# Shaping a nanobody against a cupin domain

How can a binder grip a surface where acidic side chains lie among aromatic and aliphatic ones? Burying nonpolar groups is favorable, but burying a charge without a partner is costly. The strands and loops of this target, a cupin type-2 domain-containing protein from the Parcubacteria group, pose that problem.

Target sequence: MENKEKIKQRMLREGFSIISEYDDPPNEVFPDHDHPGDQLLIIVRGSIEVTVSGKTSILKPRDEIFFPAKVVHKAKIGPEGCLYIDGERPAAQE

Starting nanobody, 119 residues: QVQLQESGGGLVQAGGSLRLSCAASGSISSFNVLGWYRQAPGKLRELVAAIFKNGATDYADSVKGRFTISRDNAKNTVYLQMNSLKAEDTAVYYCNAISYEGGLREKYWGQGTQVTVSS

Backbone model:
Amino acid sequence: MENKEKIKQRMLREGFSIISEYDDPPNEVFPDHDHPGDQLLIIVRGSIEVTVSGKTSILKPRDEIFFPAKVVHKAKIGPEGCLYIDGERPAAQE
Amino acid sequence: QVQLQESGGGLVQAGGSLRLSCAASGSISSFNVLGWYRQAPGKLRELVAAIFKNGATDYADSVKGRFTISRDNAKNTVYLQMNSLKAEDTAVYYCNAISYEGGLREKYWGQGTQVTVSS
């Protein structure tokens, strides 16, 4: 089983219902944004720089970061590009 | 669905200029990021320039001071002004648009336009 498939299965078990695979080119930028639900980002290849609340982290393969619903973040794809899995689940409403 | 079509590529002498245009089939004002990417043979496609919804821009280090991204929301068109062109700028250039809707990212790509810089 590929590493990506194990990540997706873990995300399903943890309640992430919207699971996307992205393979983004070097230096691509994402301005500050948020999501209505919780988001889990897990890195498979390359690197991504993520900034949350003024704190910047560089994520590499096997690293992950969790954004609770409505938490603003921005990102920049590293010089080798980045393959990552992005899971989103509803915030607890019940 | 938005369609993107590049134009303005071609053969140009080193030191020259070109202006690329990207015409969209629909409104571009709602996209979170509009951008130009390039891919040279044997290399990864890379971001060259981006313009955000709020008007802020970002550029690859290799093109800073030489390239300028801009947009005309009324014409649904994105531009890349390329000055002081170098042989290293030879590539296929792609227009790109990105939107976020409820956490979902949608990307739209053009077909690409060739830029060839001769010595």

Every structure and binding effect described here is computed, not measured. Numbering runs sequentially along each chain, without an antibody scheme. Edits are always in the binder, whose variable loops are CDR1, CDR2 and CDR3. Each mutant is compared with the parent, the best design so far.

## F52W and K107Y

What do larger rings in CDR2 and CDR3 do? The mutant ranks lower. Neither it nor the starting design settles into a reliable pose, so contacts cannot explain the difference.

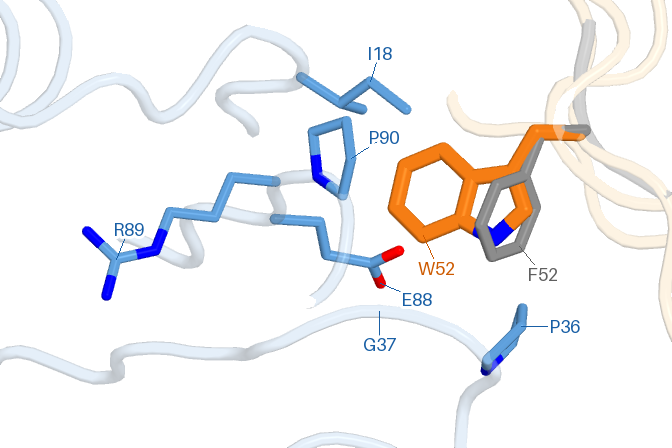
F52W near target Ile18, Pro36 and Glu88, with the old binder laid onto the new pose; old side chains are gray, new ones orange and target residues blue. Here and below, any dashes link polar atoms that lie close in one sampled model; the text follows the consensus of the predictions, so the two can differ.

## I98F and E101V

How does a more hydrophobic CDR3 fare? It ranks far higher and becomes the parent. A credible pose emerges, with Phe98 against target Phe30, while Val101 finds no consistent partner. Aromatic packing may help, as may removing a negative charge near an acidic surface.

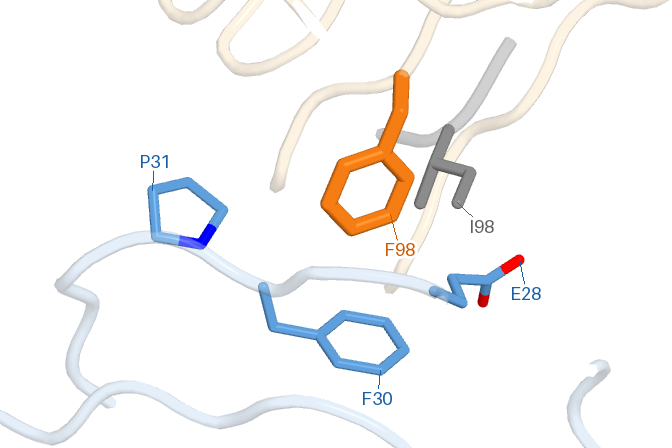
I98F with target Glu28, Phe30 and Pro31.

## Y59F and K107T

What follows from removing a CDR2 hydroxyl and a CDR3 charge? The modelled interface deteriorates sharply, and the pose becomes uncertain. Tyr59 only grazes target Lys76 in the parent, whereas Lys107 forms a salt bridge with target Glu28, making the lysine the likelier loss.

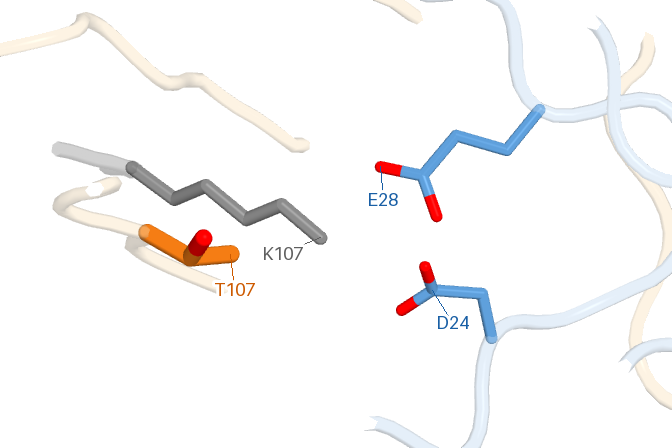
K107T with target Asp24 and Glu28.

## G103Y and R105Q

How do tyrosine and glutamine suit these CDR3 positions? The pair is predicted to be harmless but no advance, so the parent stays. Gln105 keeps arginine's contacts with target Tyr22, Phe30 and Tyr84 but loses salt bridges to Asp24 and Glu28. Tyr103 trades glycine's backbone hydrogen bond to target His35 for packing against Ile18, Pro36 and Glu88. Gains and losses may cancel.

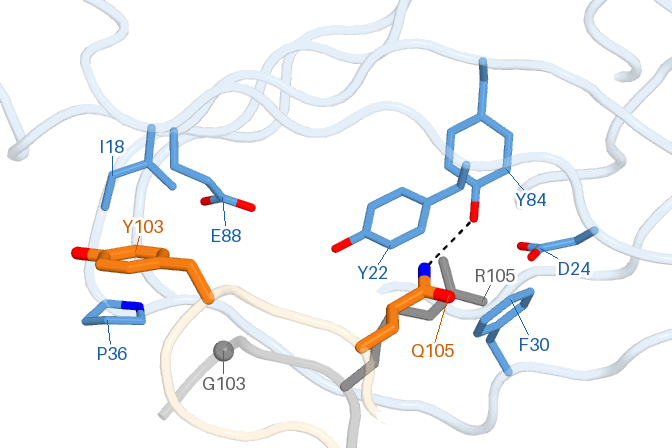
R105Q and G103Y with target Ile18, Tyr22, Asp24, Phe30, Pro36, Tyr84 and Glu88.

## N32Y, D58S and Y100N

What comes of one edit in each CDR? The mutant is far inferior by the score and has no dependable pose. Asn32 merely brushes target Pro31, but the other edits remove Asp58's salt bridge to target Lys76 and the Tyr100 ring beside target His33. Either loss could matter.

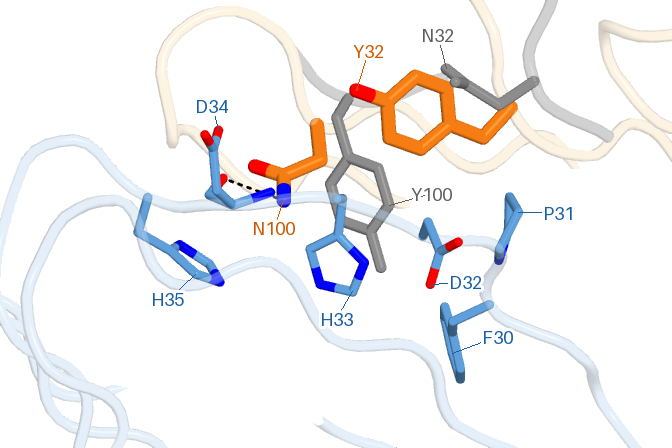
Y100N and N32Y with target residues Phe30 through His35.

## D58Y and R105I

What if two charges in CDR2 and CDR3 become bulky neutral groups? A much weaker binder is expected, with no settled pose. Tyrosine cannot form the salt bridge to target Lys76, and isoleucine's side chain cannot supply arginine's polar bonds to target Asp24, Glu28 and Tyr84.

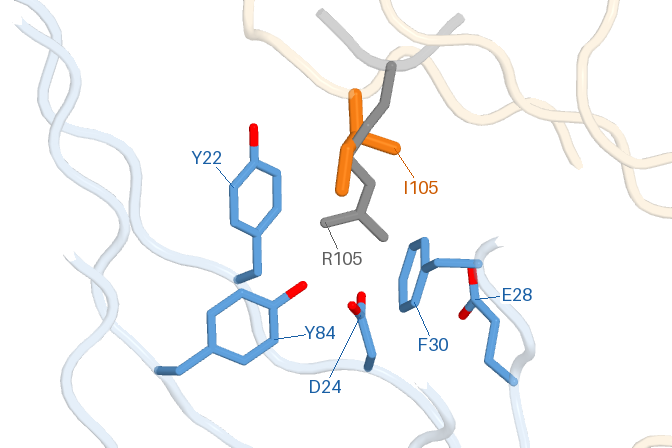
R105I with target Tyr22, Asp24, Glu28, Phe30 and Tyr84.

## F52T and D58T

How do two threonines serve in CDR2? They are predicted to be very harmful, leaving the docking uncertain. Small, neutral threonine probably replaces neither Phe52's packing on target Val29 nor Asp58's pairing with target Lys76.

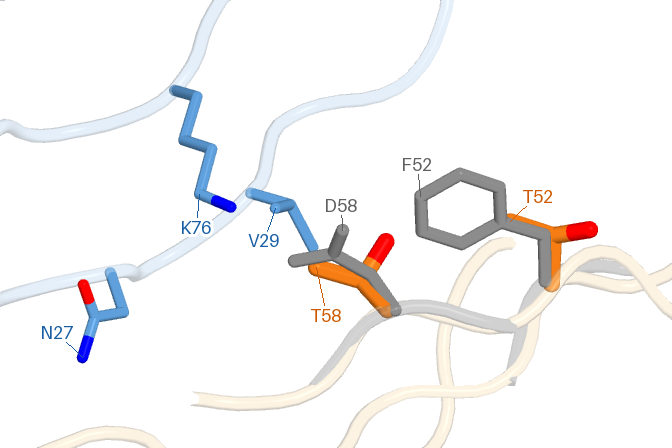
F52T and D58T, laid onto the parent's pose, with target Asn27, Val29 and Lys76.

## D58E and G102D

What about a longer acid in CDR2 and a new one in CDR3? The mutant ranks lower, though it keeps a pose. Glu58 rests against target Val29 but loses the Lys76 salt bridge, suggesting that length matters alongside charge. Gly102 skims target Pro36, whereas Asp102 has no steady partner.

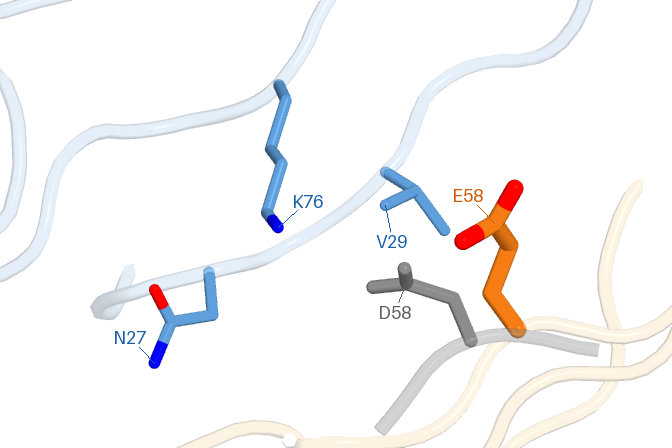
D58E with target Asn27, Val29 and Lys76.

## F98G and Y100E

What happens when glycine and glutamate replace two CDR3 rings? The mutant ranks far lower, without a trustworthy pose. Glycine has no side chain to cover target Phe30, and glutamate swaps the ring beside target His33 for a charge that nearby acids may repel.

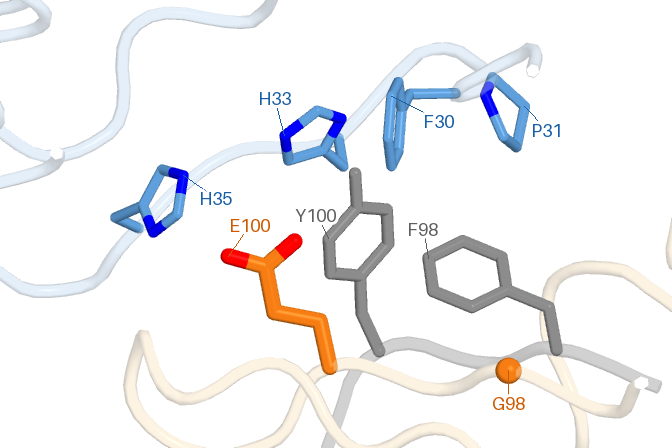
Y100E and F98G with target Phe30, Pro31, His33 and His35.

## A50I and F52W

How does extra bulk in CDR2 fare? The modelled interface deteriorates greatly, and no clear pose remains. In the parent, Ala50 just reaches target Val29 and Phe52 packs against it, so enlarging both may crowd that spot.

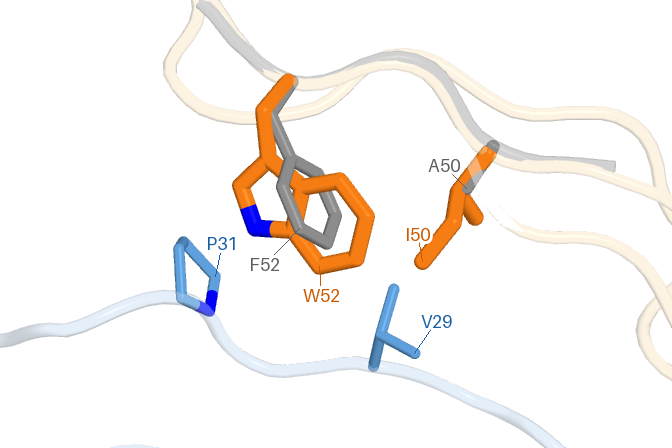
F52W and A50I, laid onto the parent's pose, with target Val29 and Pro31.

## Y100H and R105P

What do histidine and proline bring to CDR3? The result is far inferior by the score, its pose unresolved. Proline removes arginine's salt bridges to target Asp24 and Glu28 and may distort the loop. Histidine also alters the ring beside target His33, so the blame cannot be divided.

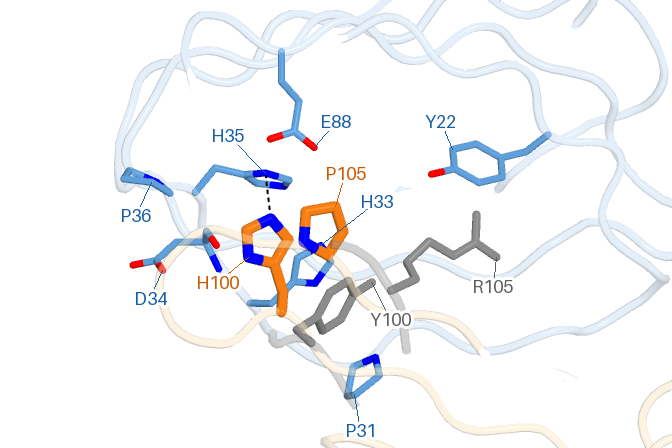
R105P and Y100H with target Tyr22, Pro31, His33 through Pro36, and Glu88.

## N32D and F98W

What about an acid in CDR1 and a larger ring in CDR3? The pair is predicted to be helpful and is carried forward. Asp32 grazes target Pro31 as asparagine does, and Trp98 takes over the packing on target Phe30. These unchanged contacts leave the gain unexplained.

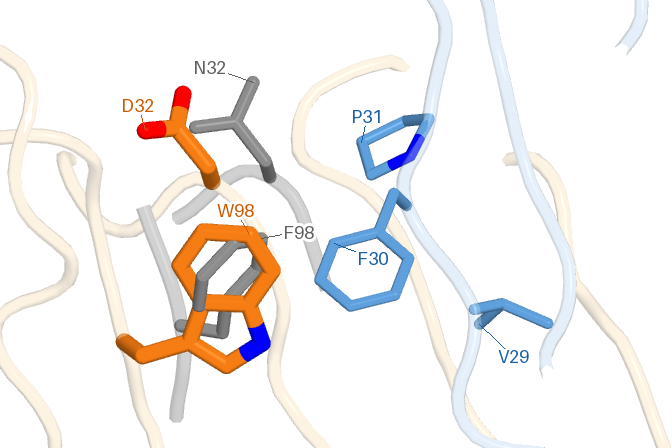
F98W and N32D with target Val29, Phe30 and Pro31.

## W98M, G103I and L104E

How does CDR3 respond to three edits at once? The modelled interface improves, giving a new parent. Met98 still packs on target Phe30, so a ring is optional there. Where Gly103 hardly reaches target Glu88, Ile103 nestles against Ile18, Gln39, Asp86, Gly87 and Glu88, with backbone hydrogen bonds to Tyr22 and Glu88.

Glu104 packs on target Ile18, which leucine only brushes. Gly102 gains a backbone hydrogen bond to target His35, while Tyr100 loses its hydrogen bond to His33. Filling the space around 103 plausibly helps, though no edit is isolated.

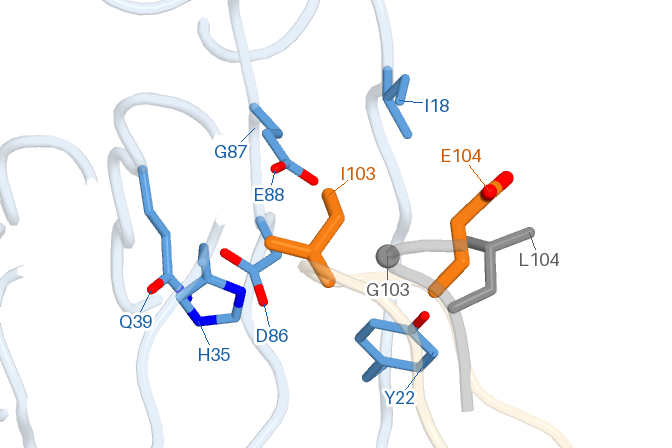
G103I and L104E with target Ile18, Tyr22, His35, Gln39, Asp86, Gly87 and Glu88.

## D58T and I103V

What follows from threonine in CDR2 and valine in CDR3? The mutant is expected to be a far weaker binder, with no reliable pose. The charge facing target Lys76 disappears again, and valine, one carbon shorter, may fill the space by target Ile18 and Gln39 less well.

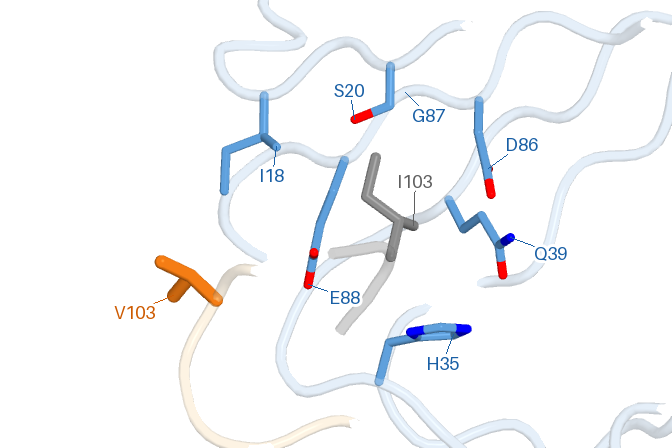
I103V, laid onto the parent's pose, with target Ile18, Ser20, His35, Gln39, Asp86, Gly87 and Glu88.

## F52W and D58Y

How do two large aromatics suit CDR2? They rank far lower, and the pose is in doubt. Both parent residues pack on target Val29, so crowding is possible, and tyrosine again forfeits the salt bridge to target Lys76.

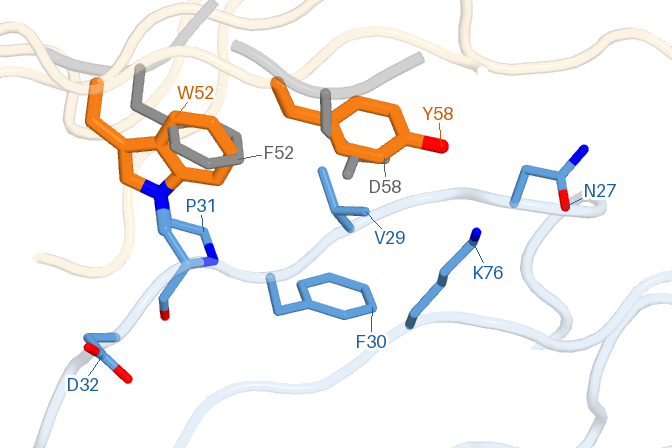
F52W and D58Y with target Asn27, Val29, Phe30, Pro31, Asp32 and Lys76.

## F52W and E104F

What if the CDR2 tryptophan accompanies a CDR3 phenylalanine? The pair is predicted to be very harmful, although a pose persists. Trp52 keeps the contacts with target Val29 and Pro31, but Phe104 loses glutamate's hold on target Ile18. Backbone bonds from Gly102 to target His35 and Ile103 to target Tyr22 also vanish, suggesting a displaced CDR3.

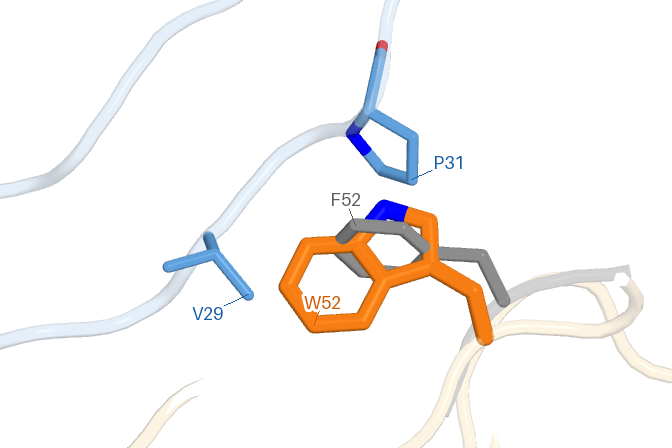
F52W with target Val29 and Pro31.

## G102L and R105K

How do leucine and lysine fare in CDR3? The modelled interface deteriorates markedly. Leu102 loses glycine's backbone bond to target His35, perhaps because the loop needs glycine's flexibility. Lys105 retains the packing and the salt bridge to target Asp24, but not the one to Glu28. Farther away, Asp58's bridge to target Lys76 breaks too.

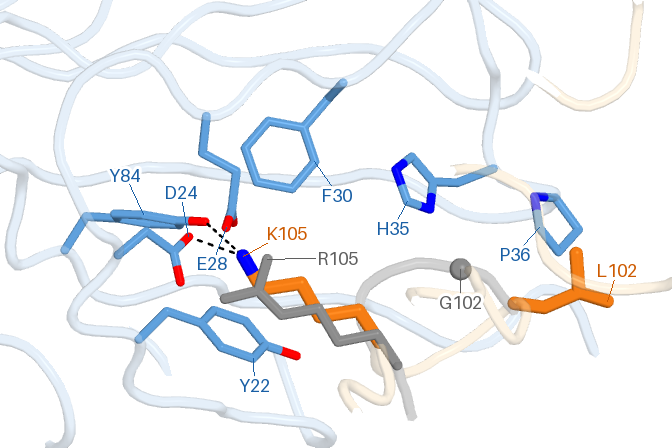
R105K and G102L with target Tyr22, Asp24, Glu28, Phe30, His35, Pro36 and Tyr84.

## Y59F and Y100F

What does removing a hydroxyl from both CDR2 and CDR3 do? The mutant is superior by the score and is kept. Phe100 packs on target Phe30 and Pro31 instead of His33, a good match for a nonpolar ring. Phe59 makes a backbone hydrogen bond to target Lys76, which tyrosine only grazes. Its tolerance here adds to the suspicion that K107T causes the earlier drop.

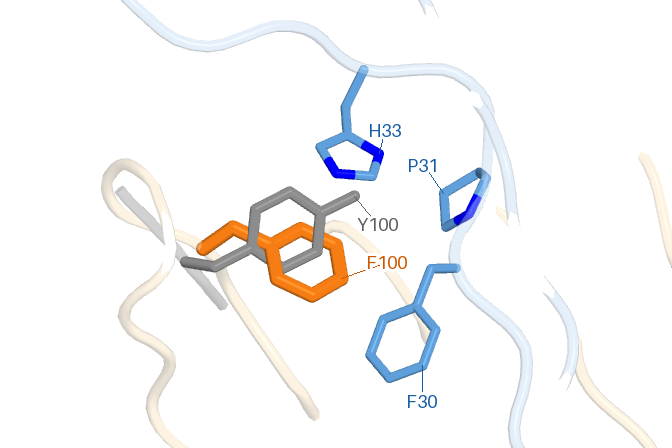
Y100F with target Phe30, Pro31 and His33.

## What this target wants

The last mutant is the best overall, ranking far above the start with a confidently predicted interface. It carries N32D, Y59F, I98M, Y100F, E101V, G103I and L104E.

Final sequence: QVQLQESGGGLVQAGGSLRLSCAASGSISSFDVLGWYRQAPGKLRELVAAIFKNGATDFADSVKGRFTISRDNAKNTVYLQMNSLKAEDTAVYYCNAMSFVGIEREKYWGQGTQVTVSS

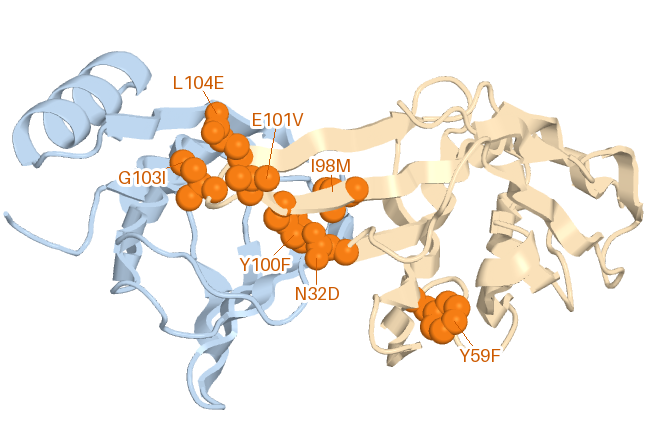
The final complex, with the target pale blue, the binder pale orange and side chains that differ from the start as orange spheres.

The predictions favor nonpolar cover for target Val29, Phe30 and Pro31, supplied by Phe52, a sizeable hydrophobic residue at 98 and Phe100. They also favor Ile103 against target Ile18 and Gln39, flanked by Gly102 and Glu104. Unedited framework residues Tyr37, Leu44, Glu46 and Leu47 hold the target's Pro25 to Glu28 stretch.

Around this packing, the predictions favor matched charges: Asp58 for target Lys76, and Arg105 and Lys107 for target Asp24 and Glu28, although glutamine at 105 is tolerated alongside Tyr103.

They disfavor replacing Asp58, Phe52 or Gly102, stripping the side chain from 98, and putting asparagine, glutamate or histidine at 100. Because every mutant combines edits, these preferences remain inferences about individual positions.